Computed variants of a nanobody against a 3-hydroxyacyl-CoA dehydrogenase C-terminal domain-containing protein

The target is a 3-hydroxyacyl-CoA dehydrogenase C-terminal domain-containing protein; the sequence studied may be one domain of it. The binder is a nanobody of 121 residues. The structures and binding effects discussed here, however plausible, are computed and have not been measured.

Target sequence: MPFEVRRESVGFIFNRIWAAIKREALMVVQEGVATPEDVDRIFQDVFRSPAGPFRMMDQVGLDVVLDVEEHYAQVRDGIPEGPRMLLREYLARGDFGVKSGRGFYADYDGVP
Starting binder sequence: QVQLVESGGGLVQAGGSLRLSCAASGFTLSNRLMRWYRQAPGKEREWVAAIFSKEGYTYYADSVKGRFTISRDNAKNTVYLQMNSLKPEDTAVYYCNVIELGPDGSSNSYWGQGTQVTVSA

Predicted structure:
């Protein structure tokens, strides 16, 4: 099969799994259990990942993350509201992620 | 093409009320994040309130919670800020900000030129 077809299938599958991981991470923070930095540090240590979910959400943009969660909430029962509530609080005050200079983290000023 | 025009500012005594308006023109925005910011002389611009135009969710900075109410009229492409129990520290230029929220994640930001609010002791 062409490489493109294979990549699309893998990316689609990964995005579904990744959305569930992000949802739980957002709930941990929304419920006051840990900070975004704490969750990312644990994630990086456990999975030997170069970045955790909150850094990656900042790269993508919190408006994009919210749009994806809104879609899942429309098509599936049982999607908790907490993640979307947290995302809306950040967006309301202008914290969109790297593209706005601030998201879950505030250290994006001029860093390569 | 897109314009935001704030109005309703002025001079008011402490304890008084003002209602700010921000009218958008140039296109129809059905899914918008609409915000108010303010900037006092010599200070950084600070966020005041926000409303999601589609869902109607509202958010407020702690300094104004319970005194200010943000609302919108989607038919008029207008957002309002009702300011009650005004204090001298509310003195600032108030700016309207509108962000288009799209299904593709493209978000365009627009700013008005501001309206002065002065609260005298």
């Amino acid at each position: 099969m062409p490489f493109e077809v294979r990549r699309e299938s893998v990316g689609f599958i990964f995005n579904r799994i990744w959305a569930a991981i992000k949802r739980e991470a957002l709930m941990v923070v929304q419920e006051g259990v840990a900070t975004p930095e704490d969750v990312d540090r644990i994630f990086q240590d456990v999975f030997r990942s170069p970045a955790g979910p909150f850094r990656m959400m900042d790269q993508v943009g919190l408006d994009v993350v919210l749009d994806v969660e809104e879609h899942y909430a429309q098509v599936r029962d049982g999607i908790p509201e907490g993640p979307r509530m947290l995302l809306r609080e950040y967006l309301a005050r202008g914290d969109f992620g790297v593209k706005s200079g601030r998201g879950f983290y505030a250290d994006y000023d001029g860093v390569p | 093409q897109v314009q935001l025009v704030e109005s309703g500012g002025g001079l008011v005594q402490a304890g008084g009320s003002l209602r700010l308006s921000c009218a958008a023109s140039g296109f129809t925005l059905s899914n918008r994040l609409m915000r108010w910011y303010r900037q006092a002389p010599g200070k950084e611009r600070e966020w005041v309130a926000a409303i999601f135009s589609k869902e109607g969710y509202t958010y407020y900075a702690d300094s104004v919670k319970g005194r200010f109410t943000i609302s919108r009229d989607n038919a008029k492409n207008t957002v309002y800020l009702q300011m009650n129990s005004l204090k001298p520290e509310d003195t600032a230029v108030y700016y309207c900000n509108v962000i288009e929220l799209g299904p593709d994640g493209s978000s365009n930001s627009y700013w008005g030129q501001g309206t002065q609010v002065t609260v005298s002791a």

Residues are numbered sequentially along each chain as shown, so the nanobody positions do not follow an antibody numbering scheme. The site on the target is mostly helical and chemically mixed. Leu66, Met85, Leu91 and Ala92 offer nonpolar surface, as does Phe96 in a neighbouring loop. Around them lie the acids Asp63, Asp67, Glu70, Glu81 and Glu89 and the bases Arg88, Arg93 and Lys99.

In the starting model, the binder's Leu33 (CDR1) sits against the target's Leu91, Ala92 and Phe96. Trp47, in the framework, packs on Ala92 and Arg93 and hydrogen-bonds through its side chain to the backbone of Ala92, which Ala50 (CDR2) also meets. Three CDR2 aromatics, Phe52, Tyr57 and Tyr59, gather at Arg88, while Glu55 lies near the like-charged Glu70. In CDR3, Ile99 packs on Phe96 and Ser107 hydrogen-bonds to Asp63.

Each variant below is compared with the template, the best design up to that point. A variant replaces the template only if it is predicted to bind more tightly; otherwise the template is unchanged.

Phe52His with Ile99Phe, applied to this binder, is predicted to yield a much looser binder of the target. In the template, Phe52 packs on the target's Arg88 and Ile99 on its Phe96. With both replacements, the model no longer places the binder reliably, so the new contacts cannot be read. Histidine is a smaller, more polar ring than phenylalanine, which may weaken the CDR2 contact, but the pair does not show which replacement matters more.

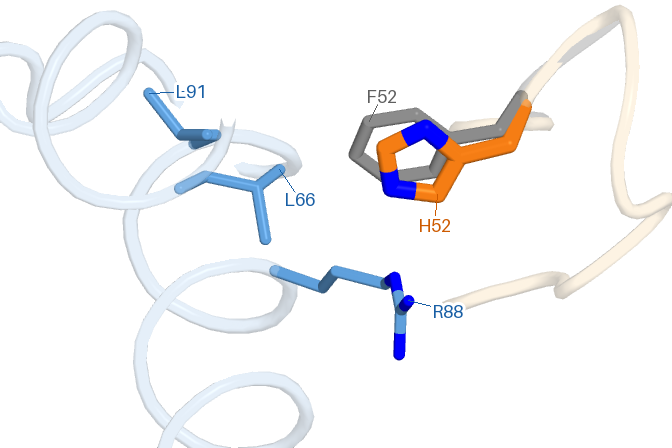
Close-up of Phe52His laid onto the earlier design's pose, with the old side chain in gray, the new one in orange and the target's Leu66, Arg88 and Leu91 in blue. Here and below, any dashes link polar atoms that lie close in one sampled model; the discussion ignores those that don't recur across predictions.

If Tyr59Lys and Pro103Lys are applied to the binder, binding is predicted to go down sharply. Tyr59 in CDR2 packs on the target's Arg88, Glu89 and Ala92; Pro103 in CDR3 only grazes Asp67. The variant has no dependable pose. A lysine at 59 brings positive charge towards Arg88, a likely source of repulsion. A lysine near Asp67 looks favourable on charge alone, so the contacts do not explain what Pro103Lys contributes.

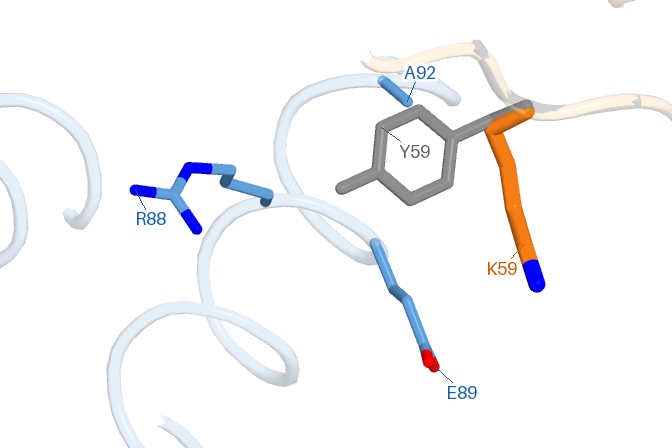
Close-up of Tyr59Lys laid onto the earlier design's pose, with the target's Arg88, Glu89 and Ala92.

Assuming the binder acquires Leu33Ile and Tyr57Gly, the complex with the target is expected to be far less stable. Leu33 fills the nonpolar patch of Leu91, Ala92 and Phe96 from CDR1, and Tyr57 packs on the target's Arg88 from CDR2. Neither contact can be traced in the variant, whose placement is uncertain. Glycine has no side chain to replace the tyrosine ring, which probably costs contact at Arg88; the share due to Leu33Ile remains open.

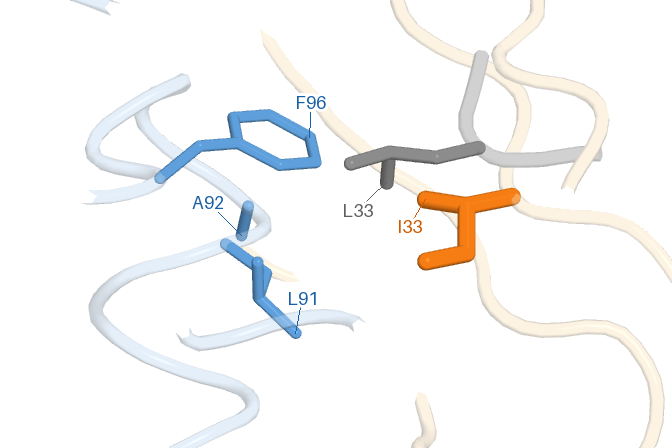
Close-up of Leu33Ile, with the target's Leu91, Ala92 and Phe96.

Tyr57Asp with Gly105Ile, applied to this binder, is predicted to yield a much looser binder of the target. Tyr57 again starts from its packing on Arg88, while Gly105, in CDR3, lies lightly against the target's Asp63, Val64 and Lys99. The model finds no trustworthy arrangement for the pair. Aspartate could in principle attract Arg88, so charge does not account for the loss. Isoleucine brings a nonpolar side chain between two charged target residues, which may be unfavourable.

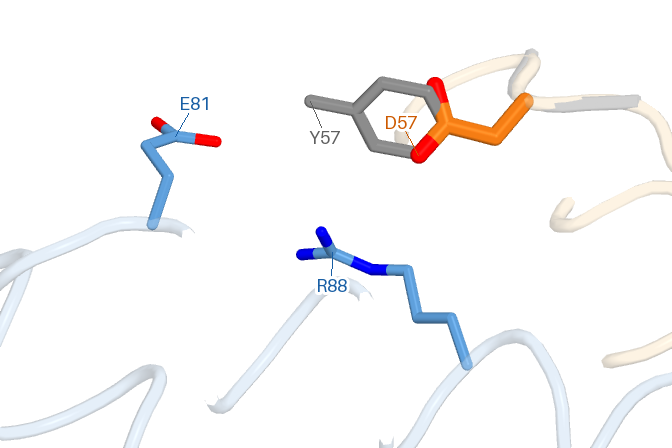
Close-up of Tyr57Asp, with the target's Glu81 and Arg88.

If Arg35Tyr and Pro103Thr are applied to the binder, binding is predicted to fall steeply. Arg35, in CDR1, makes only slight contact with the target's Leu91, Ala92, Arg93, Gly94 and Phe96, and Pro103 has its light touch on Asp67. The variant's pose is not reliable. Arg35Tyr removes a positive charge, but contacts this weak in the template do not explain so large an effect.

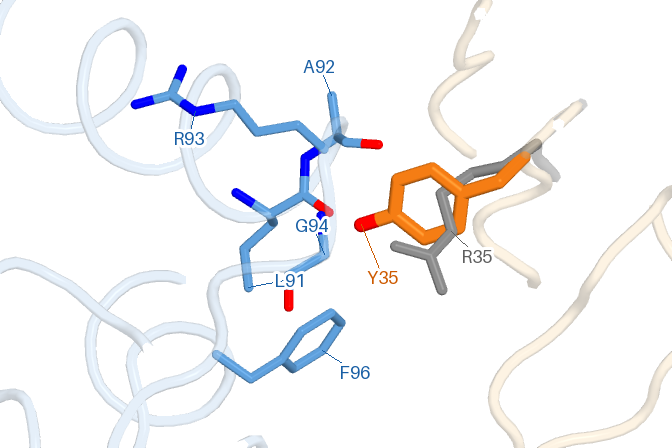
Close-up of Arg35Tyr laid onto the earlier design's pose, with the target's Leu91, Ala92, Arg93, Gly94 and Phe96.

Assuming the binder acquires Arg35Leu and Tyr57Ile, the modelled complex with the target will be far less stable. Arg35 is at the edge of the Leu91 to Phe96 stretch of the target, and Tyr57 is on Arg88. No pose can be assigned with confidence. Isoleucine keeps a nonpolar character at 57 but lacks the aromatic ring, a plausible loss beside Arg88. The effect of leucine at 35 cannot be separated from it.

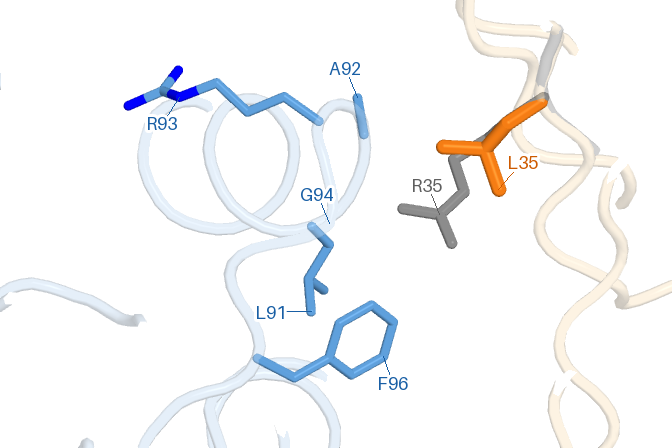
Close-up of Arg35Leu laid onto the earlier design's pose, with the target's Leu91, Ala92, Arg93, Gly94 and Phe96.

Arg35His with Tyr57Gly, applied to this binder, is predicted to yield a much looser binder of the target. The template contacts are those just described: a slight one from Arg35, and packing of Tyr57 on the target's Arg88. Both become unreadable in the variant. Histidine is shorter than arginine and usually carries less positive charge, while glycine removes the side chain at 57. The latter is the more visible loss, though the pairing prevents a firm assignment.

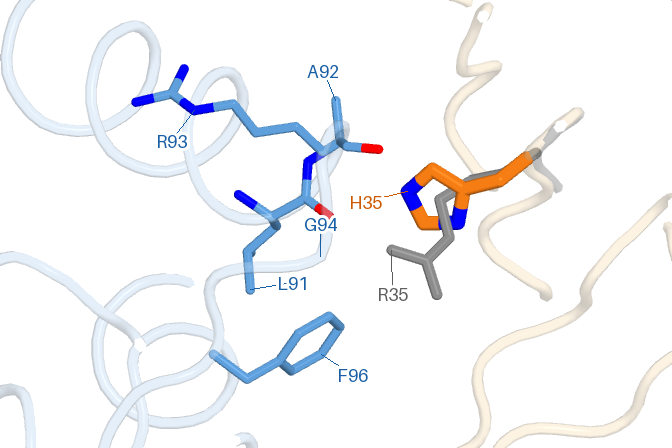
Close-up of Arg35His laid onto the earlier design's pose, with the target's Leu91, Ala92, Arg93, Gly94 and Phe96.

If Phe52Trp and Gly105Lys are applied to the binder, binding is predicted to go up. Where Phe52 packs only on Arg88, Trp52 packs on the target's Leu66, Arg88 and Leu91, and its side chain hydrogen-bonds to the backbone of Arg88. Lys105 packs on Val64, where glycine made only a light approach. The larger aromatic surface of tryptophan probably suits this nonpolar and basic patch, although the gain belongs to the pair. Both replacements are carried forward in the new template.

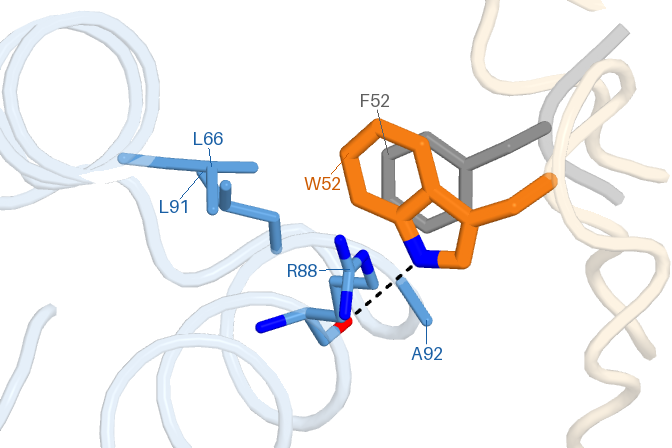
Close-up of Phe52Trp, with the target's Leu66, Arg88, Leu91 and Ala92.

Assuming the binder acquires Glu55Asp and Leu101Phe, the complex with the target is expected to be far less stable. In the current template, Glu55 (CDR2) forms a salt bridge with the target's Arg88 despite lying close to Glu70, and Leu101 (CDR3) lightly touches Asp63 and Leu66. The variant yields no convincing pose. Aspartate keeps the charge on a shorter side chain, so it may reach Arg88 less well. The part played by Leu101Phe is not resolved.

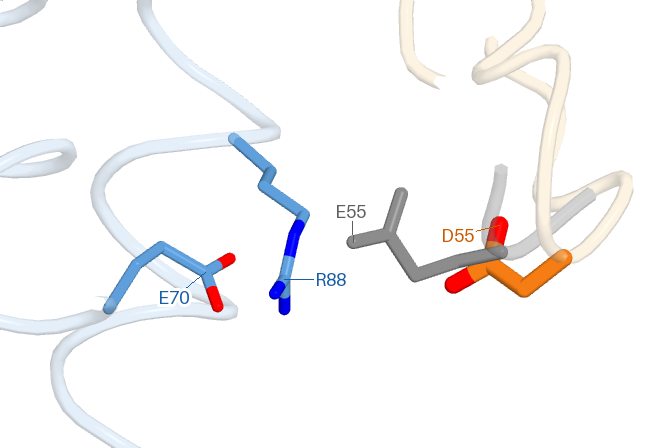
Close-up of Glu55Asp laid onto the earlier design's pose, with the target's Glu70 and Arg88.

Leu33Ile with Gly102Ser, applied to this binder, is predicted to yield a looser binder of the target. Here the contacts can be followed. Leu33 packs on the target's Leu91 and Ala92, whereas Ile33 keeps only Leu91. Gly102, in CDR3, brushes Asp67, and Ser102 holds no lasting contact. Isoleucine is as nonpolar as leucine but differently shaped, and probably fits this patch less fully.

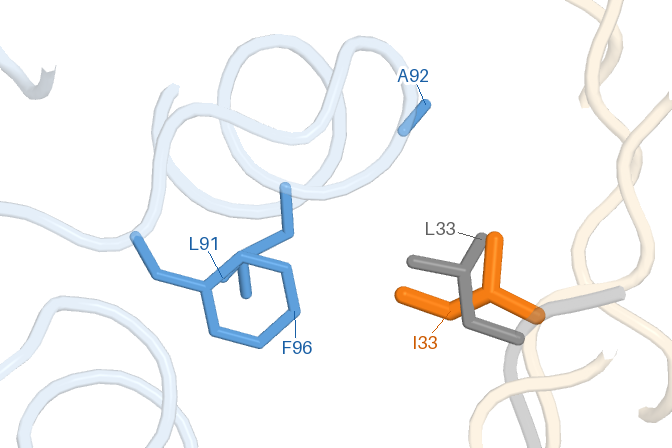
Close-up of Leu33Ile in the current template, with the target's Leu91, Ala92 and Phe96.

If Tyr57Phe and Tyr59Lys are applied to the binder, binding is predicted to drop a long way. Tyr57 packs on the target's Arg88, and Tyr59 now packs on Glu89 and Ala92. The model does not settle on a pose. Phenylalanine keeps the ring at 57 and loses only the hydroxyl, whereas lysine removes an aromatic side chain at 59. The second is the larger chemical change and may weigh more, but no variant tests it alone.

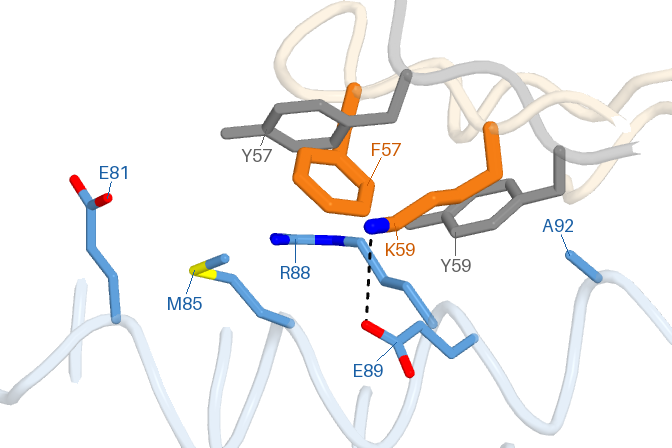
Close-up of Tyr57Phe and Tyr59Lys, with the target's Glu81, Met85, Arg88, Glu89 and Ala92.

Assuming the binder acquires Arg35Met and Tyr57Gln, the modelled complex with the target will be far less stable. Arg35 still makes only marginal contact with the target's Leu91 to Phe96 stretch, and Tyr57 still packs on Arg88. Neither survives in a form that can be interpreted. Methionine is long but uncharged, and glutamine is polar but not aromatic. Each replacement thus gives up a feature of the template, and their effects cannot be told apart.

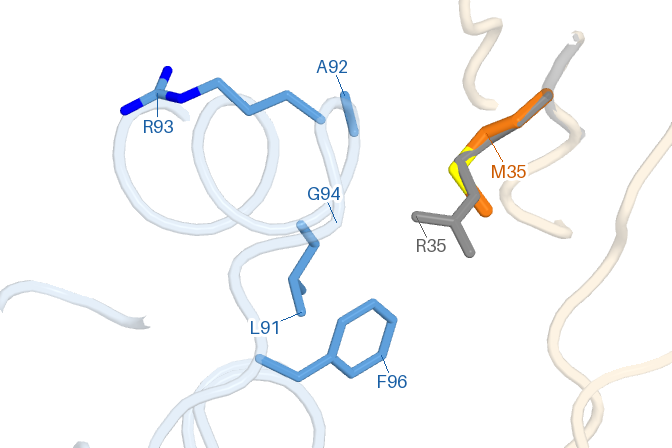
Close-up of Arg35Met laid onto the earlier design's pose, with the target's Leu91, Ala92, Arg93, Gly94 and Phe96.

Trp52Glu with Tyr59Trp, applied to this binder, is predicted to yield a much looser binder of the target. Trp52 packs on the target's Leu66, Arg88 and Leu91 and bonds to the backbone of Arg88; Tyr59 packs on Glu89 and Ala92. The variant has no secure pose. Glutamate places a charge where tryptophan met two leucines, a probable penalty even with Arg88 nearby. Whether tryptophan is tolerated at 59 is left undecided.

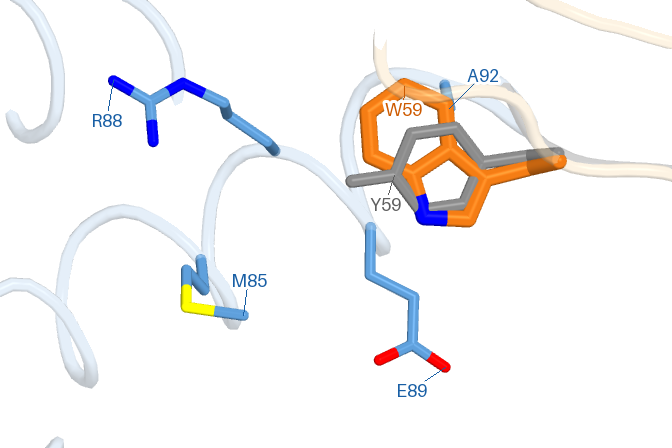
Close-up of Tyr59Trp laid onto the earlier design's pose, with the target's Met85, Arg88, Glu89 and Ala92.

If Arg35Asn and Leu101Phe are applied to the binder, binding is predicted to go down sharply. Both positions touch the target only lightly, Arg35 near Leu91 to Phe96 and Leu101 near Asp63 and Leu66. The variant's placement is again too uncertain to interpret. Asparagine is shorter than arginine and uncharged, but the slight contacts at either position do not explain the size of the loss.

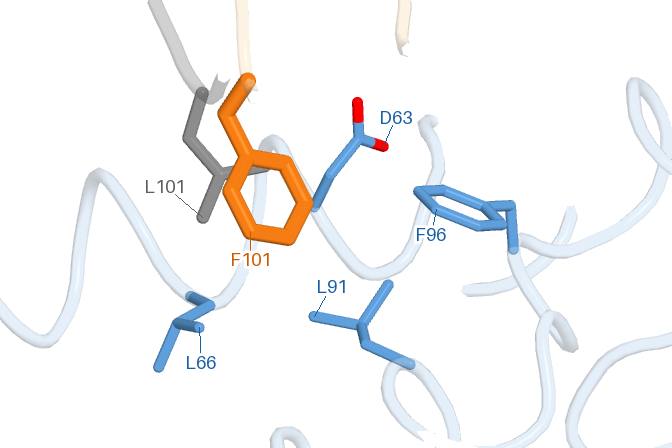
Close-up of Leu101Phe, with the target's Asp63, Leu66, Leu91 and Phe96.

Assuming the binder acquires Leu33Met and Tyr57Gln, the complex with the target is expected to be less stable. Met33 packs on the target's Arg88 and Ala92 but gives up Leu91, and Gln57 only skims Met85 and Arg88. The whole pose shifts, and Trp52 loses both its packing on Leu91 and its bond to the backbone of Arg88. Glutamine lacks the aromatic surface of tyrosine, which may loosen CDR2, though Leu33Met could contribute equally.

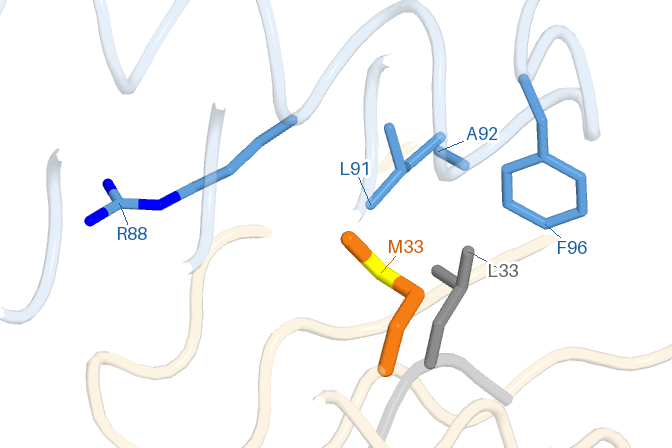
Close-up of Leu33Met, with the target's Arg88, Leu91, Ala92 and Phe96.

Pro103Gly with Asp104Gly, applied to this binder, is predicted to yield a tighter binder of the target. Pro103 only grazes the target's Asp67, and Asp104 has no lasting contact. As glycines, both residues hydrogen-bond to Asp67 through their backbones. Ser107 adds a backbone bond to Asp63 and packs on it, and Arg35 packs on Ala92. Glycine is small and flexible, which probably lets CDR3 come closer, and the change also removes an acid from an acidic neighbourhood. The template now carries both glycines.

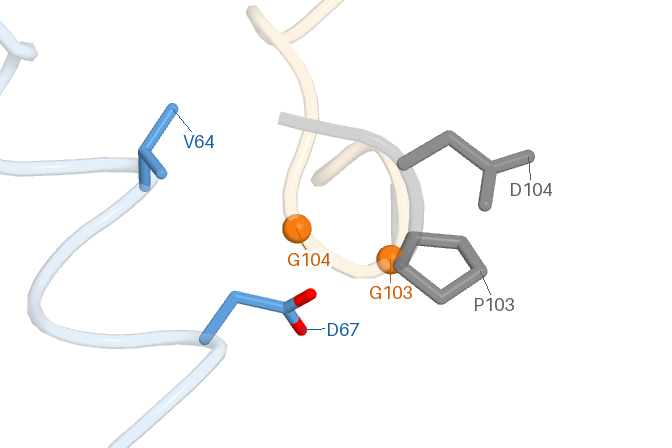
Close-up of Pro103Gly and Asp104Gly, with the old binder laid onto the new pose and the target's Val64 and Asp67.

If Ile99Val and Leu101Phe are applied to the binder, binding is predicted to go up. Val99 keeps the packing of Ile99 on the target's Phe96. Leu101 packs on Asp63 in the current template; Phe101 retains this and adds Leu91. Arg35 loses its packing on Ala92. The extra nonpolar contact of the larger phenylalanine is a likely benefit, but the two replacements are not tested separately. Both enter the template.

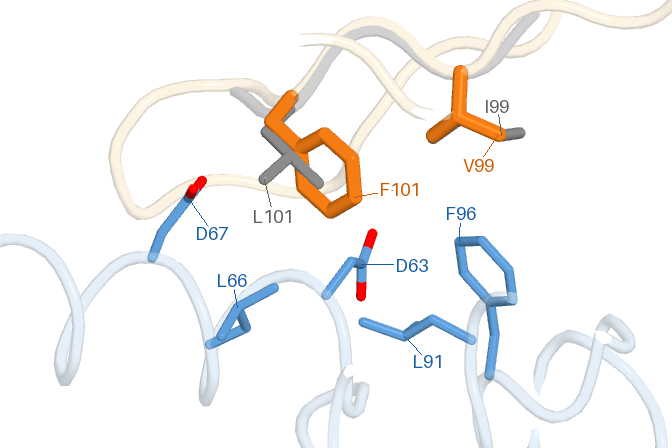
Close-up of Ile99Val and Leu101Phe, with the target's Asp63, Leu66, Asp67, Leu91 and Phe96.

Assuming the binder acquires Gly103Ser and Ser107Asn, the modelled complex with the target will be less stable. Ser103 loses the backbone bond to the target's Asp67, and the neighbouring Gly104 loses its own. Asn107 hydrogen-bonds to Asp63 and Asp67 but gives up the backbone bond and the packing that Ser107 has at Asp63. Ser106 also loses its bond to Lys99. The new bonds of asparagine apparently do not make up for these losses.

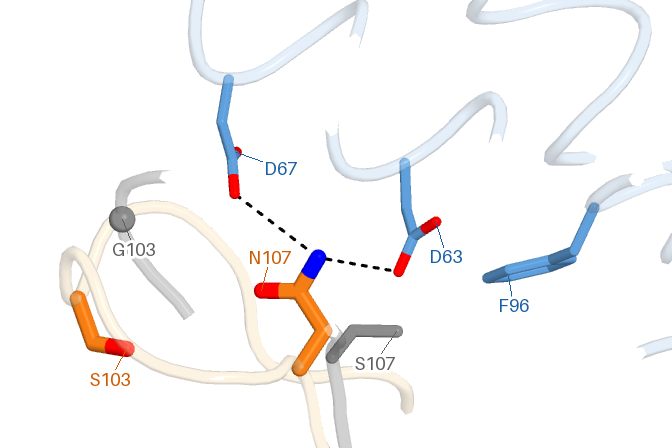
Close-up of Gly103Ser and Ser107Asn, with the target's Asp63, Asp67 and Phe96.

The best design overall is therefore the template carrying Phe52Trp, Gly105Lys, Pro103Gly, Asp104Gly, Ile99Val and Leu101Phe. It is predicted to bind much more tightly than the starting binder, and its interface is modelled with moderate confidence.

Final binder sequence: QVQLVESGGGLVQAGGSLRLSCAASGFTLSNRLMRWYRQAPGKEREWVAAIWSKEGYTYYADSVKGRFTISRDNAKNTVYLQMNSLKPEDTAVYYCNVVEFGGGKSSNSYWGQGTQVTVSA

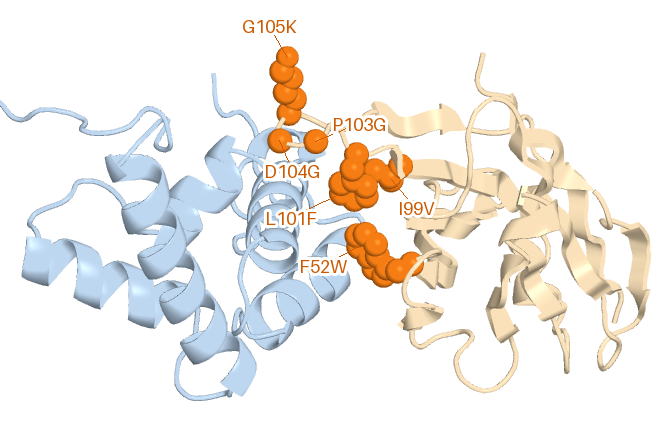
The whole final complex, with the target in pale blue, the binder in pale orange and the side chains that differ from the starting binder as orange spheres.

Taken together, the predictions favor a binder that covers the target's nonpolar and basic patch with CDR2 and meets its acidic edge with a compact CDR3. At position 52 they favor a large aromatic side chain, tryptophan above phenylalanine, over histidine or glutamate. Tyrosine is best kept at 57, where glycine, aspartate, isoleucine, phenylalanine and glutamine all appear in weaker variants, and at 59, where lysine and tryptophan do. Glutamate at 55 offers a salt bridge to Arg88, and the shorter aspartate is not favored.

In CDR1, leucine at 33 is preferred to isoleucine or methionine for the surface of Leu91 and Ala92. Arginine at 35 is worth retaining: five different replacements accompany large predicted losses, although its contacts do not show why. Trp47 and Ala50 contact the target throughout but are never varied, so their importance is only suggested.

In CDR3, the predictions favor glycine at 103 and 104, where the backbone can bond to Asp67, and serine at 107 beside Asp63. Lysine is favored over isoleucine at 105, and a modest nonpolar residue, such as valine, over phenylalanine at 99. Phenylalanine at 101 is favored only with the glycines and Val99 in place; in the earlier loop it appears in two much weaker variants. What to avoid, on this evidence, is loss of the CDR2 aromatics, charge in place of Trp52, and side chains that cost CDR3 its backbone bonds. Because every variant combines two replacements, each of these preferences remains provisional until the changes are examined singly.